The target was a DUF1918 domain-containing protein from Actinomycetes.

Target sequence: MRVMTGAAAAPREWEDDVQAGPGGAMTDEVGVITGPLTLRTVEQEGDSVRFDVQYKDADEWYTLTGSPRPHHGDPDSLHRAALAAVRTGGGAQAPEGGGA

Starting nanobody, numbered sequentially along the chain: EVQLVESGGGLVQAGGSLRLFCAASGFTVSDYRTAWLRQAPGKRREWVADIFPDGTIYYADSVKDRFTISRDNAKNTVSLQMNSLKPEDTAIYFCARARDTDEFGYLPPGNPFGYWGQGTQVTVSS

Structure prediction before any mutation:
């Protein structure tokens, strides 16, 4: 089995549980959600990631408001930033990539 | 039996206003988070605004400052005043009530809204 190109990698996902802080995480589909959540970060075309959230153990995924975001070559750091934002709460939205 | 019935939808020109109503029965509106959501053709349903039992109100950024949610406890209704309407506001608008929280105040796993109306169509022409 061979990797097809030297320039492109297969799309990756990150998934971690996170307790949403006070004020929760903002979603496009249902507004603020709180409590134990699962955050999933999915690589997409064009060097971006999509952030999905769900209530832990639920079937439905929601879009973290502000998703998708460019990752500027470091999608893992965006996943960790999203976890931190959700953990802080306050109607957390998708973090911006390291352009600040 | 919990029921939610939306009304007030219709056709309106861009820049116009509409007021939607959600008549609730089987529960007291001031006891539950109640929300307006909308679904445009070919798109996922999106949250618009909600009001919590303590009166806290949130709005989606796309409607903030144009839409106002309110609650009339005497009539057991929730309303959505929609001003400065845009073609992108065209959608079926649903009223929804949150599921009961657990003993710690958290929602059980799953969609936070457990009761839905049939929806009312809002069409904004350019």
């Amino acid at each position: 089995m061979r990797v097809m190109t030297g320039a492109a990698a297969a799309p990756r996902e990150w998934e971690d549980d996170v307790q949403a802080g006070p004020g929760g995480a903002m979603t496009d589909e249902v507004g603020v959600i709180t409590g134990p959540l699962t955050l999933r970060t999915v690589e997409q075309e064009g060097d971006s990631v999509r952030f999905d959230v769900q209530y832990k153990d639920a079937d439905e995924w929601y879009t973290l408001t502000g998703s998708p975001r460019p990752h500027h070559g470091d999608p893992d750091s965006l996943h960790r930033a999203a976890l931190a934002a959700v953990r802080t709460g306050g109607g957390a939205q998708a973090p911006e990539g390291g352009g600040a | 039996e919990v029921q939610l019935v939306e009304s007030g939808g219709g056709l309106v020109q861009a820049g116009g206003s509409l007021r939607l109503f959600c008549a609730a029965s089987g529960f007291t509106v001031s006891d539950y988070r109640t929300a307006w959501l909308r679904q445009a053709p070919g798109k996922r349903r999106e949250w618009v605004a909600d009001i919590f039992p303590d009166g806290t109100i949130y709005y989606a950024d796309s409607v903030k400052d144009r839409f106002t949610i309110s609650r009339d406890n005497a009539k057991n209704t929730v309303s959505l005043q929609m001003n400065s309407l845009k073609p992108e506001d065209t959608a079926i608008y649903f009223c929804a009530r949150a599921r009961d929280t657990d003993e710690f105040g958290y929602l059980p796993p799953g969609n936070p809204f457990g009761y839905w109306g049939q929806g009312t169509q809002v069409t904004v022409s350019s």

Structures and outcomes were computed rather than measured, with each effect judged by comparing predicted interfaces.

The first mutant carried threonine in place of the binder's Arg33, in CDR1, and aspartate in place of Asn111, in CDR3. Computed binding went down. Arg33 had hydrogen-bonded to the backbone of target Val30 and Val32, while Asn111 had only brushed target Val30, Glu60 and Tyr62. The mutant could not be placed reliably on the target, and this pair alone could not show which change was responsible.

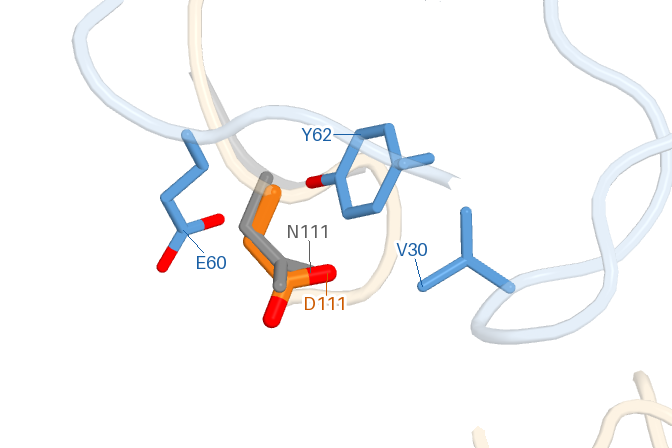
Aspartate in place of Asn111 is shown near target Val30, Glu60 and Tyr62, with the old side chain gray, the new one orange and target residues blue. Here and below, any dashes link polar atoms that lie close in one sampled model; some don't hold up in repeat predictions, and the text doesn't count them.

Tyrosine in place of Leu107, in CDR3, left computed binding about the same. The leucine had grazed target Tyr55, and the tyrosine grazed both Tyr55 and Thr34. Nearby, binder Tyr106 gained packing against target Thr34, and binder Pro112 against target Ile33. These additions brought no clear benefit, so the starting sequence remained the working design.

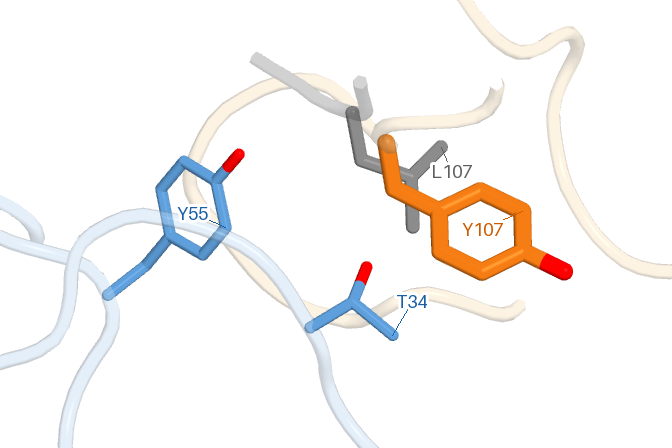
Tyrosine in place of Leu107 is shown with target Thr34 and Tyr55.

Aspartate in place of Asn111, this time alone, was disfavored by the calculation. The asparagine's light contacts gave way to a complex with no dependable arrangement. Aspartate is nearly the same size but negatively charged, so repulsion from target Glu60, which lies in an acidic loop, was a plausible cause.

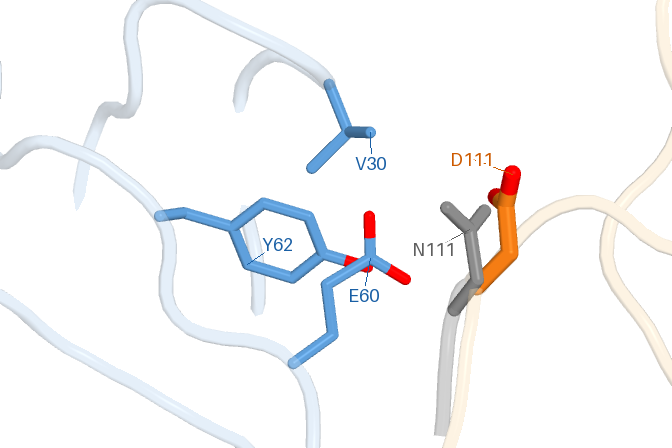
Aspartate in place of Asn111 appears beside target Val30, Glu60 and Tyr62.

With leucine in place of Arg33, computed binding fell, and the binder's position became uncertain. A leucine side chain cannot donate hydrogen bonds, so the loss probably reflected the missing links to the backbone of target Val30 and Val32.

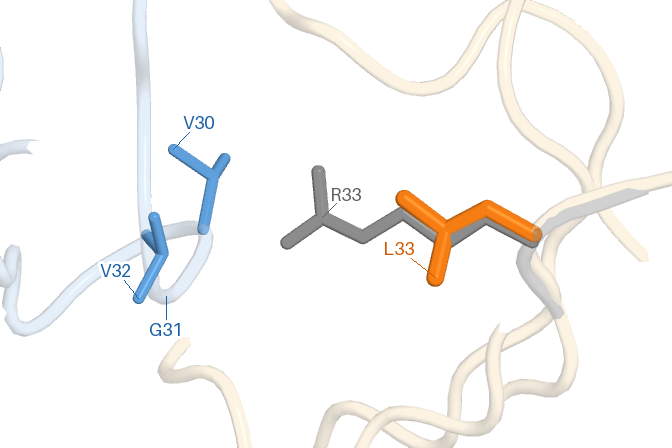
Leucine in place of Arg33 is laid onto the earlier design's pose, with target Val30, Gly31 and Val32.

The next mutant had tyrosine in place of Phe113, in CDR3, and computed binding went up. The phenylalanine ring had rested against target Val30. Tyrosine preserved that packing and added a hydrogen bond to the backbone of the same residue. Since the two side chains differ only by a hydroxyl, that bond was the likely source of the gain. This mutant became the working design.

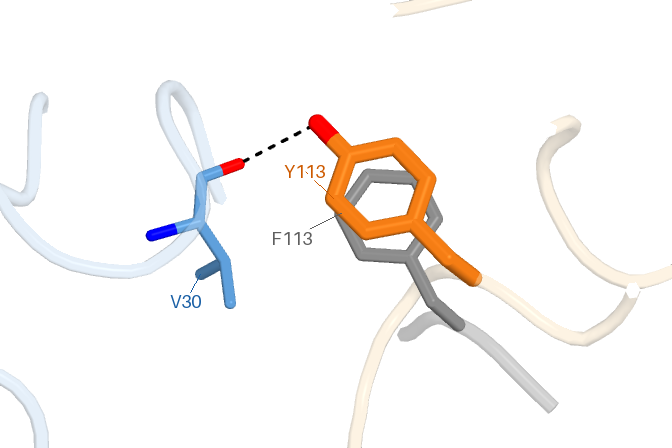
Tyrosine in place of Phe113 is shown with target Val30.

Lysine in place of Arg33, together with glycine in place of Tyr113, sent computed binding sharply down. Both original side chains had hydrogen-bonded to the target backbone, and without them no trustworthy pose emerged. Lysine retains the charge of arginine but lacks its broad, flat array of donors, while glycine removes both ring and hydroxyl. Either change, or both, could have done the damage.

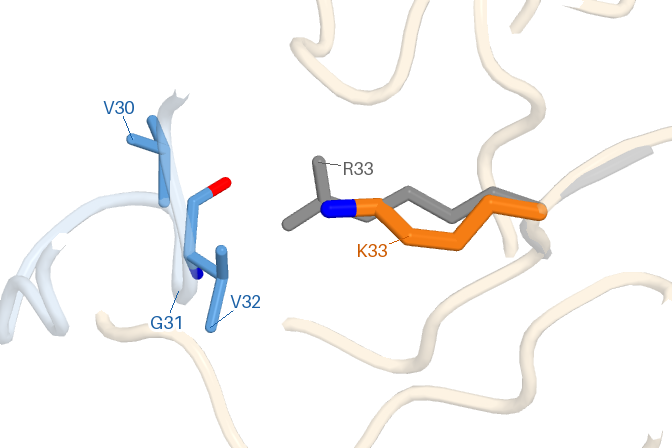
Lysine in place of Arg33 is overlaid on the earlier design's pose, beside target Val30, Gly31 and Val32.

Glycine in place of Asn111 was favored by the calculation. Where asparagine had made only glancing contacts, the glycine backbone formed a hydrogen bond to target Tyr62. Having no side chain, glycine may have let the loop approach more closely or turn in a way that other residues resist. It joined Tyr113 in the working design.

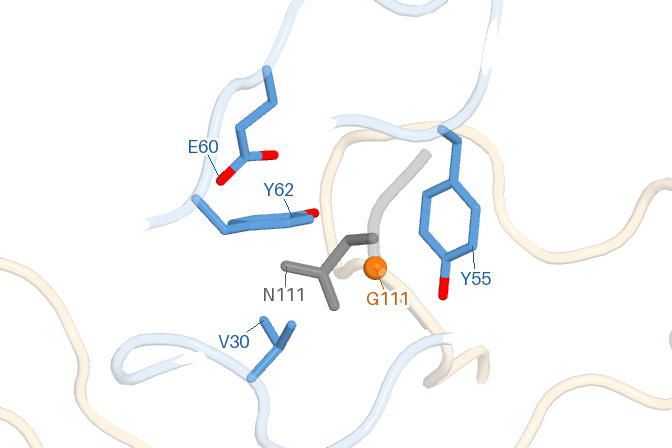
Glycine in place of Asn111 is shown among target Val30, Tyr55, Glu60 and Tyr62.

Putting phenylalanine back in place of Tyr113 lowered computed binding. The ring still lay against target Val30, but the hydrogen bond to its backbone was gone. This reversal supported the inference that the hydroxyl mattered, and tyrosine was kept.

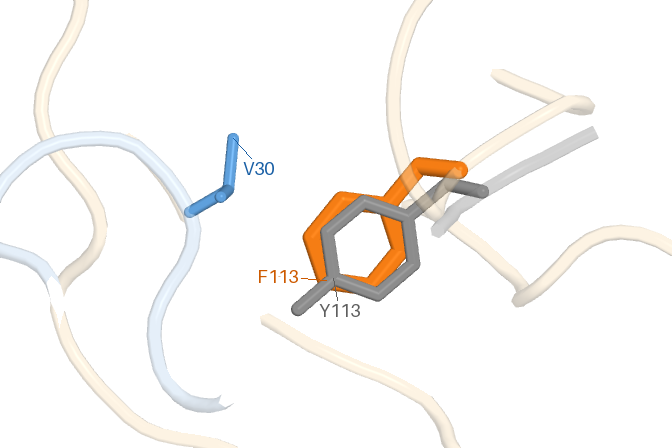
Phenylalanine in place of Tyr113 appears with target Val30.

Leucine in place of Tyr106, in CDR3, made little difference to computed binding. Although Tyr106 had leaned on target Gly35 in the starting complex, it had no persistent contact in the working design, and neither did leucine. With no apparent interaction to lose or gain, the change was not carried forward.

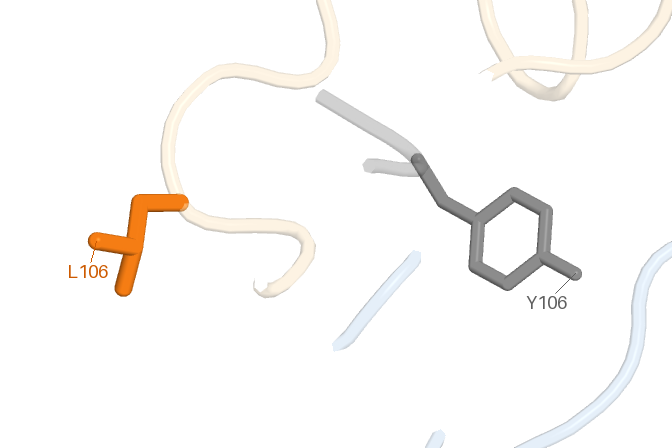
Leucine in place of Tyr106 is shown with the old binder laid onto the new pose and no target residue near enough to draw.

Leucine in place of Arg33 was then tried in the design containing Gly111 and Tyr113, and was strongly disfavored by the calculation. Here the arginine had bonded to the backbone of target Val32, and its replacement again left the binder without a reliable placement. The improved CDR3 evidently could not make up for that loss.

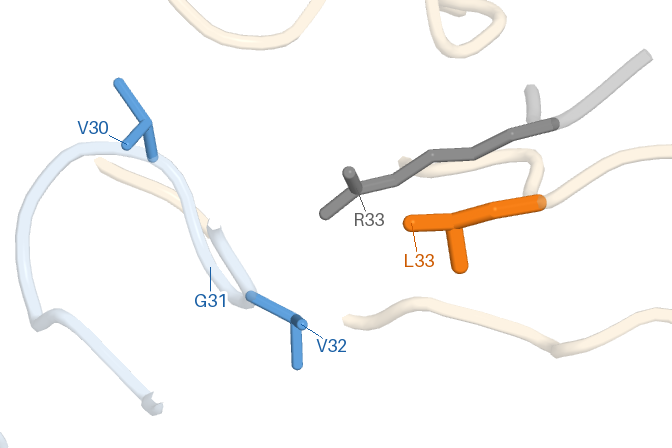
Leucine in place of Arg33 is shown with target Val30, Gly31 and Val32.

When glutamate was put in place of Gly111, computed binding went down. The backbone hydrogen bond to target Tyr62 disappeared, and glutamate found no lasting contact of its own. Reduced backbone freedom and a negative charge near target Glu60 were both possible causes, consistent with glycine outperforming asparagine and aspartate falling behind it.

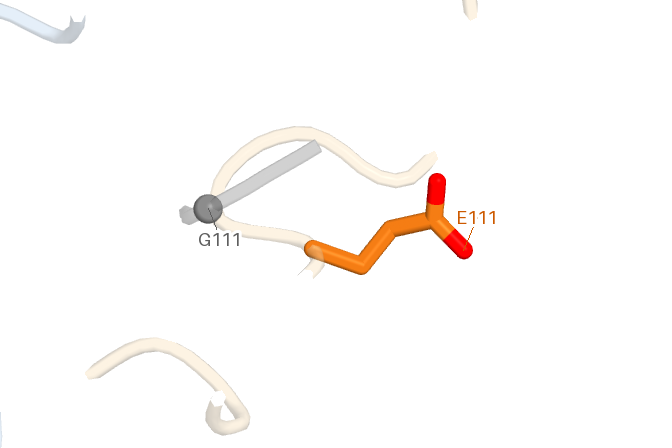
Glutamate in place of Gly111 is shown with the old binder superimposed on the new pose and no target residue within drawing range.

A double mutant combined proline in place of Glu103, in CDR3, with phenylalanine in place of Tyr113. Computed binding was essentially unchanged. Neither residue at position 103 engaged the target consistently, and phenylalanine again kept the packing on target Val30 while losing the hydrogen bond. Because that reversal alone had been disfavored, proline may have offset it, although the contacts did not show how. Neither change was retained.

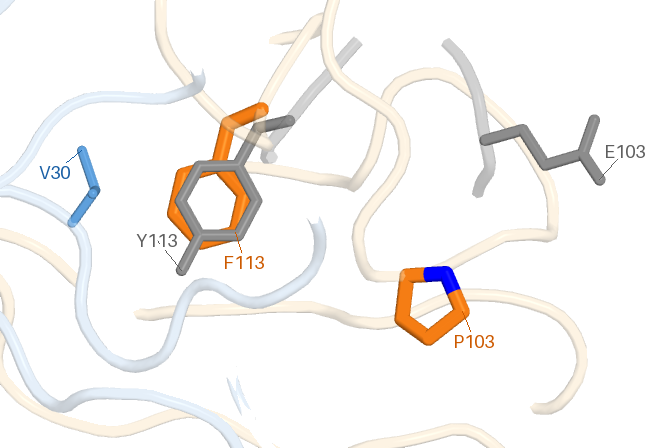
Phenylalanine in place of Tyr113 and proline in place of Glu103 are shown with target Val30.

With glycine in place of Pro109, in CDR3, computed binding held about level. Both residues only skimmed target Glu60, which suggested that the proline's ring and rigidity contributed little at this stage. The working design kept its proline.

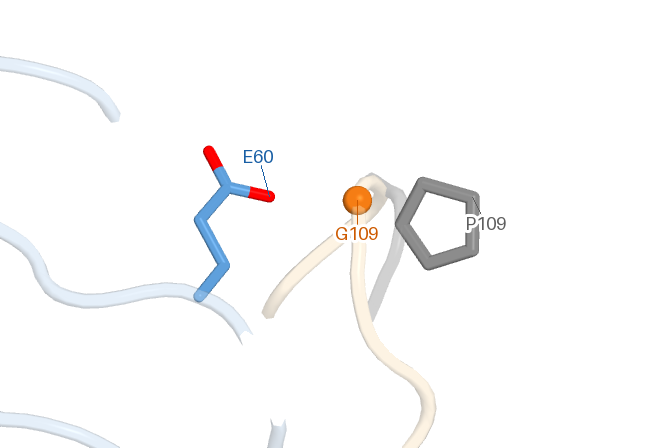
Glycine in place of Pro109 appears beside target Glu60.

Tryptophan in place of both Arg33 and the CDR3 residue Pro108 caused a large drop in computed binding. Arg33 had bonded to the backbone of target Val32, whereas Pro108 had made no stable contact, and the mutant had no convincing pose. Loss of the arginine fitted the earlier results, but a bulky ring at position 108 could also have disturbed the loop.

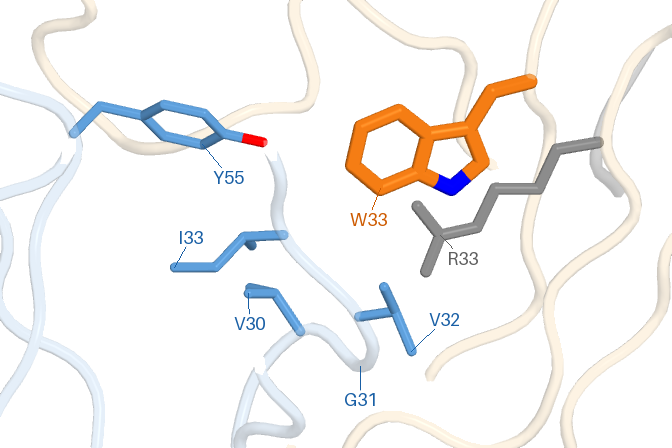
Tryptophan in place of Arg33 is shown with target Val30, Gly31, Val32, Ile33 and Tyr55.

Phenylalanine in place of Tyr58, in CDR2, came paired with leucine in place of Pro112, in CDR3, and computed binding rose. Tyr58 had packed against target Met26 and Val32, but phenylalanine maintained no contact. Pro112 had lain against target Val30 and Ile33; leucine instead met Val30 and Tyr55, and its backbone hydrogen-bonded to target Tyr62. Binder Gly111 lost its own bond to that tyrosine, while binder Gly110 gained a backbone hydrogen bond to target Asp59, and binder Tyr106 settled against target Pro36 and Lys56.

Leucine offers a longer hydrophobic reach and a backbone NH that proline lacks, which may have helped the loop reseat. Neither change was tested alone, however, so the gain belonged to the pair, and both entered the working design.

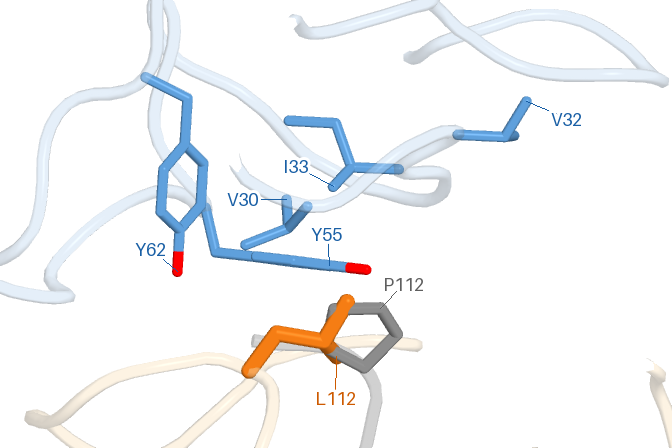
Leucine in place of Pro112 is shown among target Val30, Val32, Ile33, Tyr55 and Tyr62.

Phenylalanine in place of Leu107 drove computed binding far down. By now Leu107 packed against target Tyr55, and phenylalanine did so too. However, binder Leu112 lost its contact with Tyr55, and binder Tyr106 lost its contact with target Lys56. The larger ring probably displaced its neighbors. Tyrosine may have been tolerated here earlier because position 107 then sat only loosely against the target. Leucine was kept.

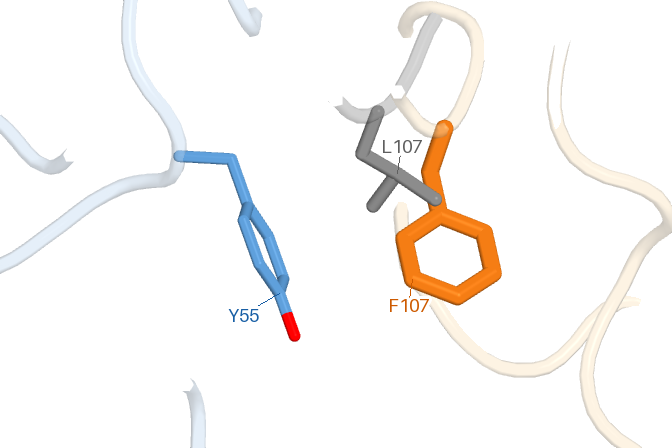
Phenylalanine in place of Leu107 appears with target Tyr55.

The best design overall therefore carried Phe58, Gly111, Leu112 and Tyr113. Its computed binding was far above that of the starting nanobody, and its interface was predicted with moderate confidence.

Final sequence: EVQLVESGGGLVQAGGSLRLFCAASGFTVSDYRTAWLRQAPGKRREWVADIFPDGTIFYADSVKDRFTISRDNAKNTVSLQMNSLKPEDTAIYFCARARDTDEFGYLPPGGLYGYWGQGTQVTVSS

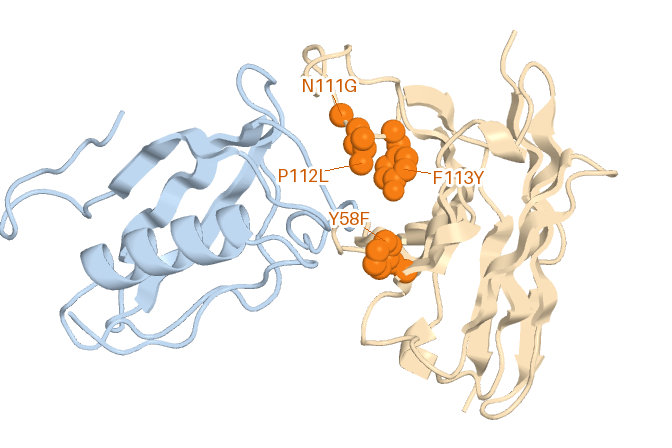
The whole final complex is shown with the target pale blue, the binder pale orange and the side chains that differ from the start as orange spheres.

Against this target, the predictions favored a binder that hydrogen-bonded to the loop backbone from Asp28 to Val32 and packed around Val30 and Tyr55. On the binder, arginine at position 33 reached the backbone of target Val30 and Val32, and tyrosine at 113 offered Val30 both a ring and a hydroxyl. Framework Trp47, which was never varied, covered target Met26, Val30 and Gly31 and paired its backbone with that of Asp28.

In CDR3, the favored arrangement had glycine at 111 and leucines at 107 and 112 against target Tyr55, although Leu112 was only tested alongside Phe58. The backbones of binder Gly110 and Leu112 bonded to target Asp59 and Tyr62, respectively, and binder Tyr106 lay against target Pro36 and Lys56. The predictions argued against replacing Arg33, placing an acidic residue at 111, removing the hydroxyl at 113 as a lone change, or introducing an aromatic ring at 107 once the loop was closely packed.